Engineer: The target is the PKHD-type hydroxylase YbiX from a BD1-7 clade bacterium: MEKQHKVNQPLEQPLTGNVPVDDAPEKFLRCLTLESGINAAQRAELIERIKTNWRDAAVSGCNDAGINKALRSTRLQWLLPEEFPDLYQQLWQLSEEANRHFQLSIHGMSTPLQLAWYSAETQDHFCWHTDIGPQLWHRKISLSIPLSDESDYEGGDLEFMFSEKIHRPTQTAGQAIVFPSFALHRVTPVTRGERVALVGWISGDEWC

The starting binder is a nanobody: EVQLVESGGGLVQAGGSLRLSCVASGITFNRFVMAWYRQPPGNERDWVATIVIRLTFYADSVKGRFTVSRDNAKNTLYLQMNSLEPEDTATYYCWDPNNDIWGQGTLVTVSS

Predicted structure:
Amino acid sequence: MEKQHKVNQPLEQPLTGNVPVDDAPEKFLRCLTLESGINAAQRAELIERIKTNWRDAAVSGCNDAGINKALRSTRLQWLLPEEFPDLYQQLWQLSEEANRHFQLSIHGMSTPLQLAWYSAETQDHFCWHTDIGPQLWHRKISLSIPLSDESDYEGGDLEFMFSEKIHRPTQTAGQAIVFPSFALHRVTPVTRGERVALVGWISGDEWC
Amino acid sequence: EVQLVESGGGLVQAGGSLRLSCVASGITFNRFVMAWYRQPPGNERDWVATIVIRLTFYADSVKGRFTVSRDNAKNTLYLQMNSLEPEDTATYYCWDPNNDIWGQGTLVTVSS
């Protein structure tokens, strides 16, 4: 007889004593590479857009919500759904395709899409992190879509710690790298050129 | 300010067991993202395990022998190490990846 499913219980109150844990299912120990449908013209337009208007990225954390370039040096622009309704629908459809594998609760995109720009000029990077945390436990699936052509930069590798060997998927312009939002990952320093990516987060029932 | 303190290391014979503790201070969470790393003598730090709230991930070399657990009331992460082998000899660290905070480490020595 299957045990009652308890992972959906509200965790609004602190648990006392030991918290039950489970080995992560195999389906969460990988990223997927999927065609995004974001064509070369769309990618060029988005790259030009961030280059004309950007801000320094902040990092999330329990002790610091401000800019900390030791942890992340990234230029970003938020893309609002009212301005980019077709792009939001494209990424939602992509997340539904990916979710056939992950089988997670998903129901929206509460965090806006982000253009993220990493420049060699400032050795831009993002240290090891997860996309979840305080105020962000609703993030279930993360998408990273390279917009820059592979020849336009060196470094800026997207790397994952699913096992003792660091996994580094090939970054191809227009192909989405899709992963569970709790996956520990980083962007290595860009050592030449410019790396621009479109990043999205899919909301669902909070991890518990 | 977040601080992590490991304890519980020591000398143990092969086949033995130890339980390491990592006490987090400066924050109170009902949810953790934390990792265990180890640094064998003269080598780089190697990933051992990660806990994301209630899900655990293990390096292949420790899977089945090591178990991560936590106690939210004590802000403490545990690493239960069973069936220890000499190659498990290392300084063990806990790590908060989202703040990039490491503990000071605790030495585990496994004798043959």
């Amino acid at each position: 007889m299957e045990k009652q499913h308890k992972v959906n219980q509200p965790l609004e109150q602190p648990l006392t004593g030991n918290v039950p844990v489970d080995d992560a299912p195999e389906k969460f120990l990988r990223c997927l590479t999927l065609e995004s449908g974001i064509n070369a013209a769309q990618r060029a337009e988005l790259i030009e857009r961030i280059k004309t208007n950007w801000r320094d990225a902040a990092v999330s954390g329990c002790n610091d919500a401000g800019i900390n370039k030791a942890l992340r040096s990234t230029r970003l622009q938020w893309l609002l759904p009212e301005e980019f309704p077709d792009l939001y629908q494209q990424l939602w459809q992509l997340s539904e395709e990916a979710n056939r594998h992950f089988q997670l609760s998903i129901h929206g995109m509460s965090t806006p899409l982000q253009l993220a720009w990493y420049s060699a000029e400032t050795q831009d990077h993002f240290c090891w992190h997860t996309d979840i945390g305080p105020q962000l436990w609703h993030r279930k699936i993360s998408l990273s879509i390279p917009l820059s052509d592979e020849s336009d930069y060196e470094g800026g590798d997207l790397e994952f710690m699913f096992s003792e060997k660091i996994h580094r998927p090939t970054q191809t312009a227009g192909q989405a790298i899709v992963f569970p939002s709790f996956a520990l990952h980083r962007v290595t320093p860009v050592t030449r050129g410019e790396r621009v990516a479109l990043v999205g987060w899919i909301s669902g029932d909070e991890w518990c | 300010e977040v601080q992590l303190v490991e304890s519980g290391g020591g000398l143990v014979q092969a086949g033995g067991s130890l339980r390491l503790s990592c006490v987090a201070s400066g924050i109170t969470f009902n949810r953790f993202v934390m990792a265990w790393y180890r640094q064998p003598p003269g080598n780089e730090r190697d990933w051992v395990a990660t806990i994301v709230i209630r899900l655990t991930f293990y390096a292949d070399s420790v899977k089945g022998r090591f178990t991560v657990s936590r106690d939210n009331a004590k802000n403490t992460l545990y690493l239960q190490m069973n069936s220890l082998e000499p190659e498990d000899t290392a300084t063990y660290y806990c790590w908060d990846p989202n703040n990039d905070i490491w503990g000071q480490g605790t030495l585990v020595t496994v004798s043959s």

Where does it sit?

Analyst: Mostly on loops. Its CDR2 runs along target V21 to A24 and meets F182 and W207, CDR1 lies near P134 and W137, and CDR3 reaches W128 and L184. Nanobody numbering is sequential, not antibody-style. Every structure and binding outcome here is computed, not measured. The baseline is the best design so far.

Engineer: In CDR3, W95 rests on target W128 and L184, and D100 on L71. How does W95->V/D100->W look?

Analyst: Very poor: predicted binding deteriorates sharply. No reliable pose emerges. Valine probably cannot cover the surface the tryptophan did, though added bulk at 100 could also interfere.

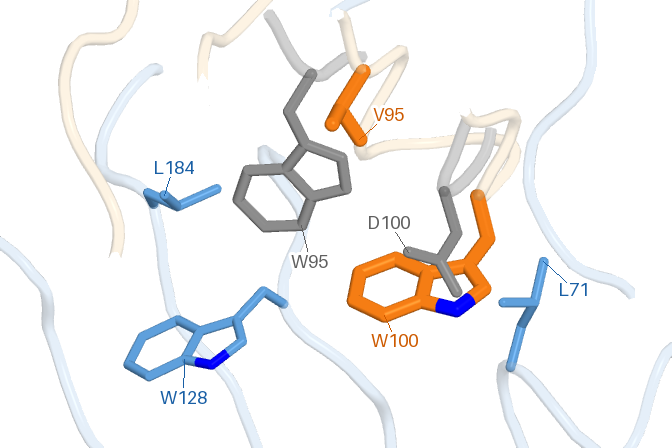
W95->V/D100->W near target L71, W128 and L184, with old side chains gray, new ones orange and target residues blue. These views use one predicted model apiece and draw its polar contacts as dashes; the text goes by what most predictions agree on, which may be fewer bonds.

Engineer: In CDR2, L55 touches target A24, F28 and F182, and A59 touches E164. Where does L55->I/A59->I stand?

Analyst: Behind the baseline in predicted binding. I55 touches target V7 and A24 but neither phenylalanine, and binder D60 loses its backbone hydrogen bond to E164. Isoleucine's early branch may shorten its reach.

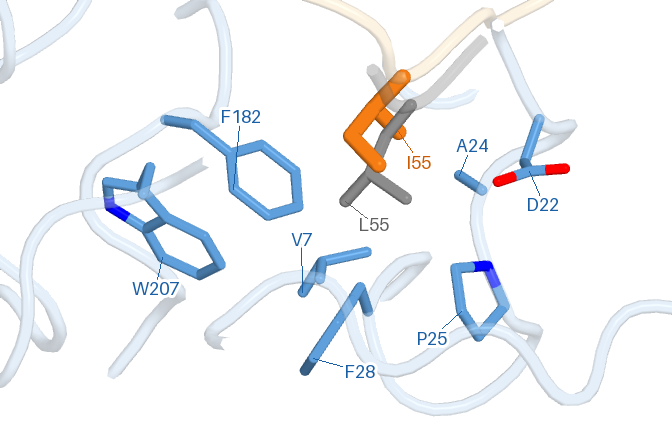
L55->I among target V7, A24, F28 and F182.

Engineer: CDR2's F57 lies against target A24, L29 and F182. Could L55->I/F57->G boost binding?

Analyst: No, predicted binding drops steeply, with no dependable pose. Glycine removes the side chain and loosens the backbone, plausibly compounding a poor fit at 55.

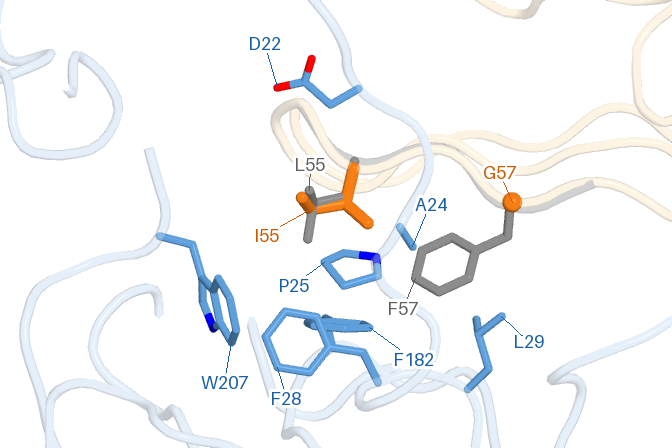
L55->I/F57->G overlaid on the earlier pose, near target A24, F28, L29 and F182.

Engineer: CDR3's N98 hydrogen-bonds to target T130 and the I132 backbone. With F57->R/N98->R, do we lose affinity?

Analyst: Yes, predicted affinity falls heavily, and the placement is uncertain. Arginine brings charge to a greasy patch at 57 and may be too long for the bonds at 98.

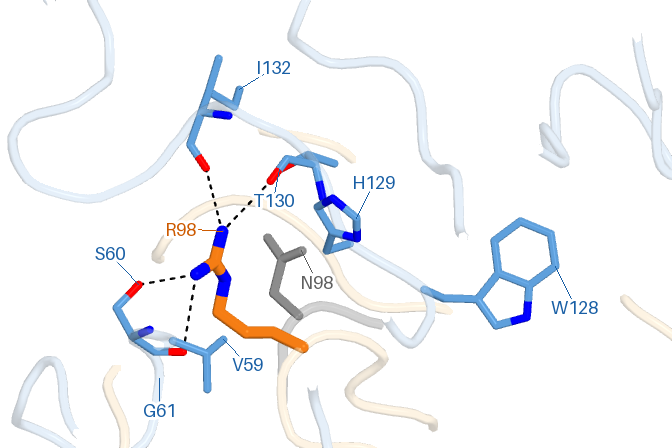
N98->R near target H129, T130 and I132.

Engineer: CDR1's R31 touches target W137 and salt-bridges E206. How does R31->W/F57->Y look?

Analyst: Promising: predicted binding improves, making this the baseline. The pose shifts. W31 has no stable contact, Y57 trades target F182 for F162, and binder F32 gains I132, G133 and P134. The repositioning may matter more than either side chain's own contacts.

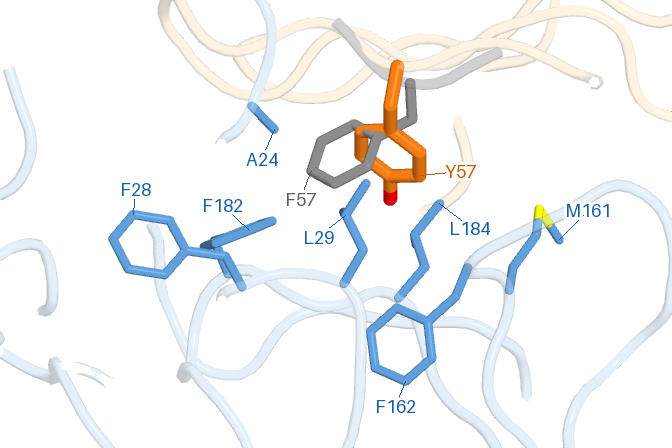
F57->Y among target A24, L29, F162 and F182.

Engineer: V52 touches target F182, and D100 grazes L71. R54 bonds to the P20 and D22 backbones, salt-bridges D22 and contacts C208. Where does V52->A/R54->A/D100->E stand?

Analyst: Far behind, by prediction, with no trustworthy pose. Two alanines probably strip too much packing and polar anchoring from CDR2.

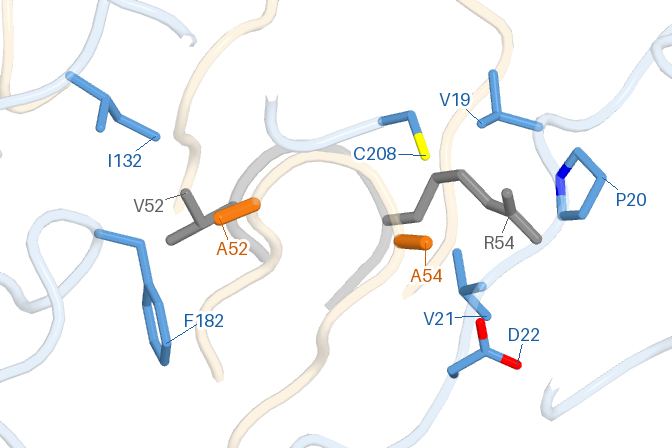
V52->A/R54->A overlaid on the earlier pose, near target P20, D22, F182 and C208.

Engineer: L55 now touches target A24, F182 and W207, and Y57 touches A24, L29 and F162. Could L55->Y/Y57->F boost binding?

Analyst: No, predicted binding stays about level, so the baseline stands. Y55 adds target P25 and F28, while F57 loses F162 and binder K63 loses a salt bridge to E26. Gains and losses may cancel.

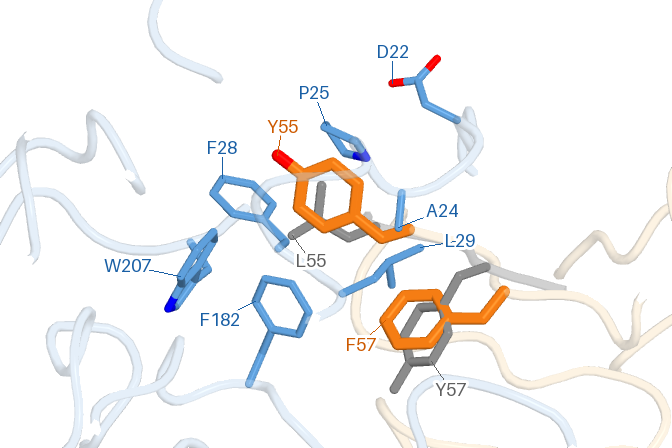
L55->Y/Y57->F near target P25, F28, L29 and W207.

Engineer: R54 holds target P20 and D22, and A59 sits against E164. With R54->I/A59->Y, do we lose affinity?

Analyst: Yes, a great deal in the prediction, and no pose is convincing. Isoleucine cannot make arginine's side-chain bonds, and tyrosine may crowd target E164.

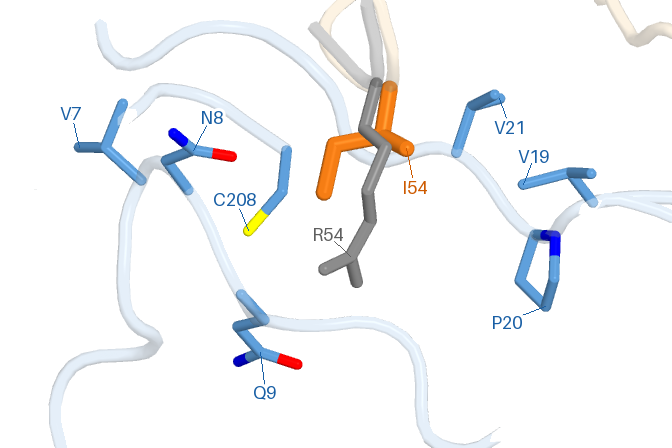
R54->I near target P20, V21 and C208.

Engineer: CDR2's T56 touches target V21 and hydrogen-bonds to D22, D23 and A24. CDR3's N99 grazes L71. How does T56->N/N99->I look?

Analyst: Very poor; modelled binding deteriorates badly. N56 keeps only the backbone bond to target A24, while I99 still just brushes L71. Threonine's branched shape and hydroxyl probably hold the two backbones together.

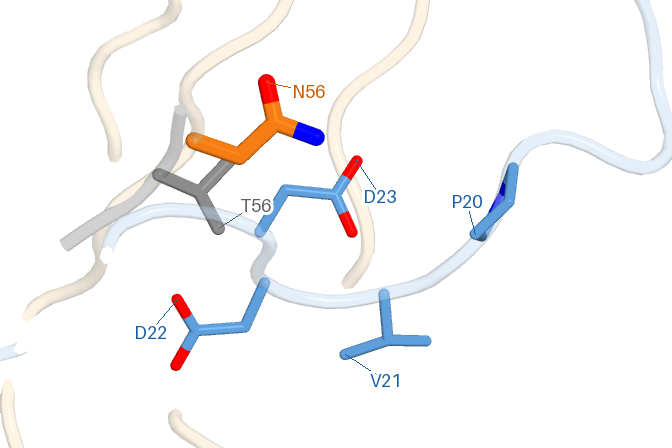
T56->N beside target V21, D22 and D23.

Engineer: L55 and Y57 flank target A24, reaching F182 and L29 respectively. Where does L55->N/Y57->R stand?

Analyst: Far behind in predicted binding, without a settled pose. An amide and a charge likely suit this hydrophobic surface poorly.

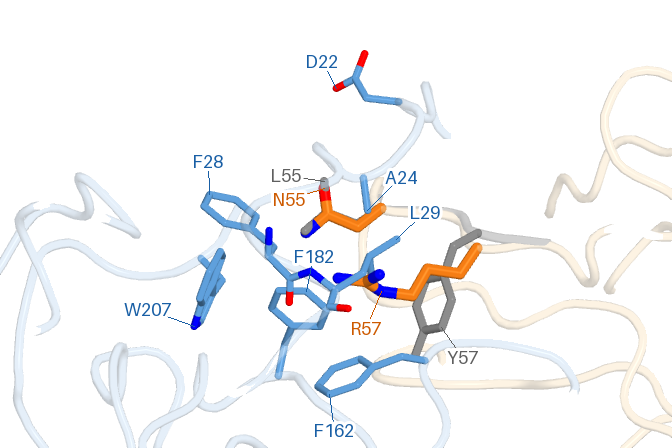
L55->N/Y57->R overlaid on the earlier pose, near target A24, L29, F182 and W207.

Engineer: CDR1's N30 skims target P134, and L55 has A24, F182 and W207. Could N30->E/L55->Y boost binding?

Analyst: Yes, predicted binding rises, and this becomes the baseline. E30 settles against target P134, and Y55 again adds P25 and F28. The larger ring seems to fill that patch, but its earlier pairing was neutral, so neither mutation earns sole credit.

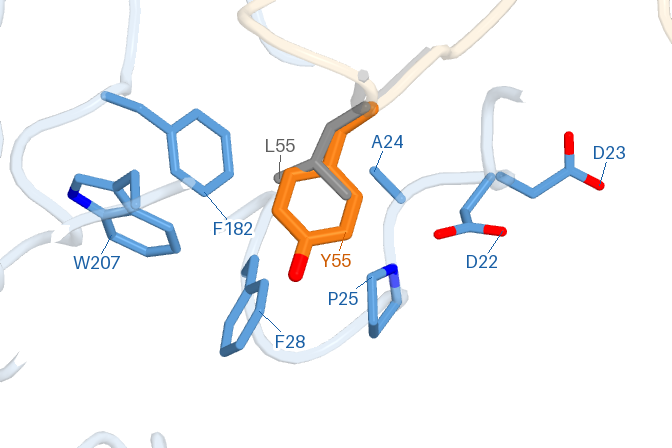
L55->Y among target A24, P25, F28, F182 and W207.

Engineer: R54 bonds to the target P20 and D22 backbones and touches C208, while neighboring Y58 grazes D23. With R54->A/Y58->H, do we lose affinity?

Analyst: Yes, predicted affinity falls. A54 only brushes the target, H58 remains marginal, and binder T56 loses one bond to the D22 backbone. Arginine may help brace the loop.

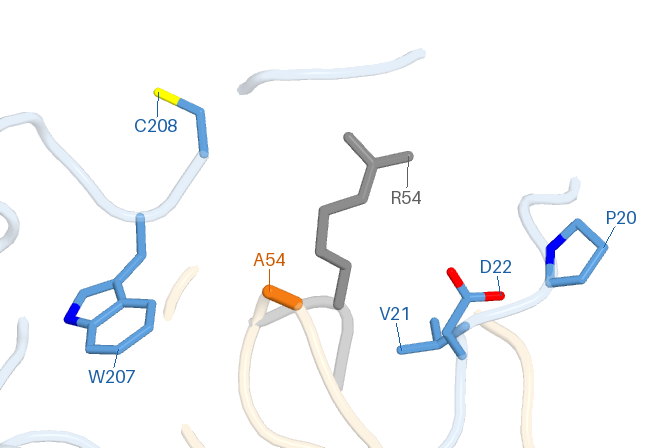
R54->A near target P20, D22 and C208.

Engineer: CDR1's T28 and M34 have no stable contacts, and N98 now only grazes target L71, H129 and T130. How does T28->D/M34->L/N98->V look?

Analyst: Unremarkable: predicted binding is about unchanged, and the baseline stays. D28 and V98 make glancing contacts, L34 none. Binder W31 takes over target G133 and W137 from F32, perhaps an even exchange.

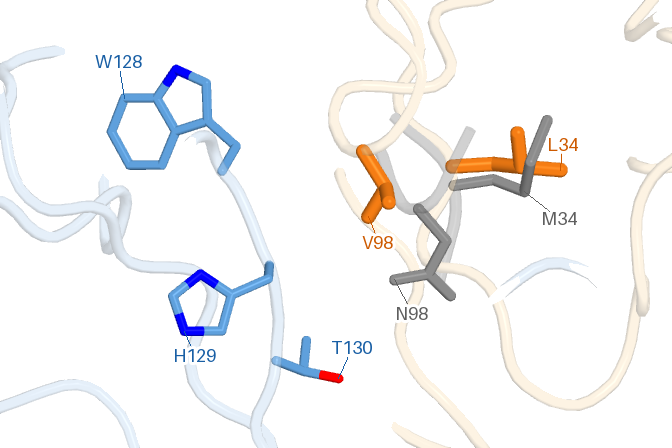
M34->L/N98->V, with target W128, H129 and T130.

Engineer: CDR2's I53 contacts target I132, W207 and C208, next to R54's bonds with P20 and D22. Where does I53->V/R54->T stand?

Analyst: Far behind in the prediction, with no reliable pose. Shortening both side chains probably leaves gaps around target W207 and C208.

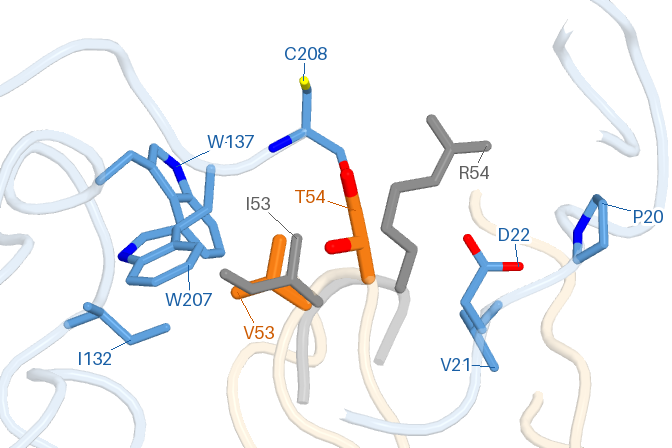
I53->V/R54->T near target D22, I132, W207 and C208.

Engineer: Y57 touches target L29 and F162 and bonds to the M161 backbone. N98 remains peripheral. Could Y57->D/N98->H boost binding?

Analyst: No, predicted binding falls sharply and the pose is undetermined. Burying aspartate beside target L29 is the likelier cost, though histidine could contribute.

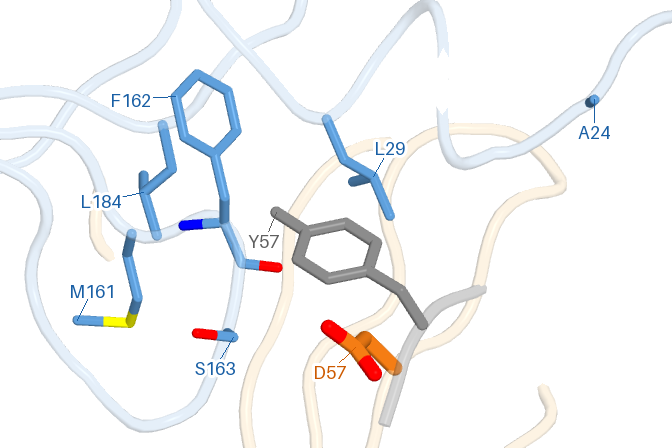
Y57->D near target L29, M161 and F162.

Engineer: V52 rests on target F182, and R54 still spans P20, D22 and C208. With V52->I/R54->F, do we lose affinity?

Analyst: Yes, computed affinity falls. I52 keeps target F182. F54 keeps the D22 backbone bond but reaches I132, F182 and W207, while binder I53 loses I132 and W207. The ring seems to displace its neighbor and forfeits the P20 bond.

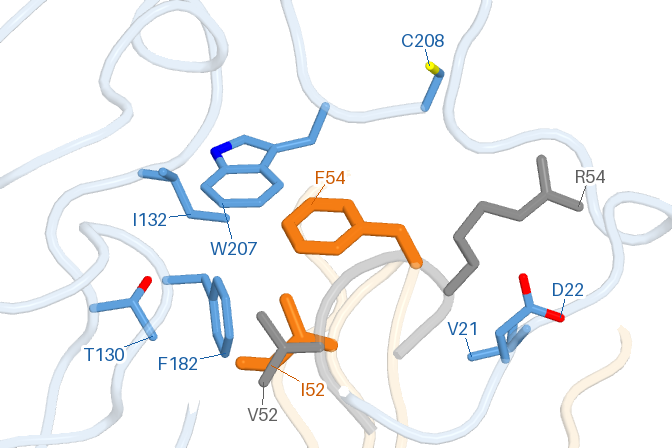
V52->I/R54->F among target I132, F182, W207 and C208.

Engineer: CDR1's F32 covers target T130, I132, G133 and W137. I53 touches I132, W207 and C208, and Y57 has L29, F162 and M161. How does F32->A/I53->L/Y57->T look?

Analyst: Promising: predicted binding improves, giving a new baseline. A32 loses contact, but binder W31 gains target I132 and G133, and binder T28 gains P134. L53 swaps C208 for F182, and T57 keeps L29. Shrinking 32 may make room for the tryptophan, though no mutation is isolated.

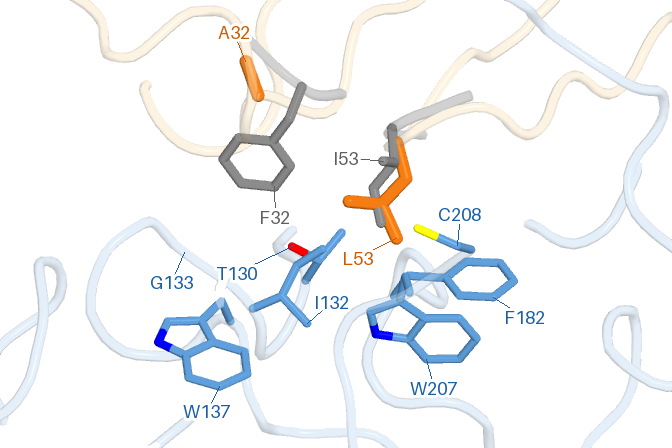
F32->A/I53->L near target I132, G133, F182 and W207.

Engineer: L53 sits among target I132, F182 and W207. CDR3's P97 touches W128 and L184, and D100 grazes L71. Where does L53->F/P97->L/D100->N stand?

Analyst: Far behind in predicted binding. F53 trades target F182 for L15, L97 loses W128, and N100 has no stable contact. The ring may be oversized, and losing proline may loosen CDR3.

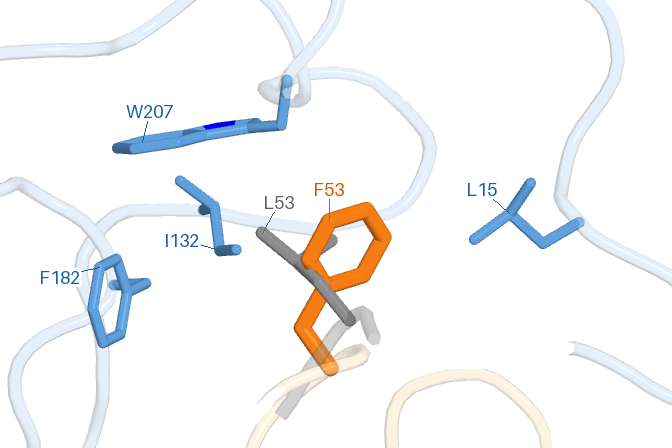
L53->F among target L15, I132, F182 and W207.

Engineer: Which design is best overall?

Analyst: The one carrying N30->E/R31->W/F32->A/I53->L/L55->Y/F57->T, with a confident modelled interface and far better predicted binding than the start: EVQLVESGGGLVQAGGSLRLSCVASGITFEWAVMAWYRQPPGNERDWVATIVLRYTTYADSVKGRFTVSRDNAKNTLYLQMNSLEPEDTATYYCWDPNNDIWGQGTLVTVSS

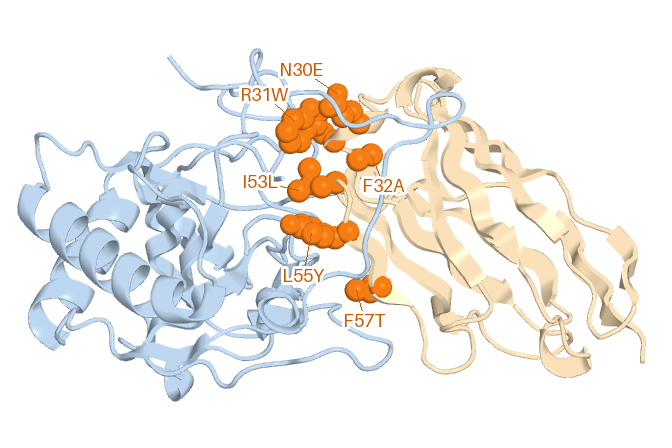
The final complex, target pale blue and binder pale orange, with side chains changed from the start as orange spheres.

Engineer: What does this target want from a binder?

Analyst: The predictions favor a CDR2 that combines backbone pairing with hydrophobic packing. Binder R54 and T56 hold target D22 to A24, while V52, L53 and Y55 cover F182, W207 and F28. Position 57 appears to need an uncharged side chain against target L29, not necessarily a ring. Binder W31, with a small neighbor at 32, covers target I132 to W137, and W95 and P97 rest on W128.

They disfavor replacing binder R54, T56, W95 or P97, isoleucine or asparagine at 55, charge or glycine at 57, and valine or phenylalanine at 53. Every variant combines mutations, so these single-position preferences remain inferences.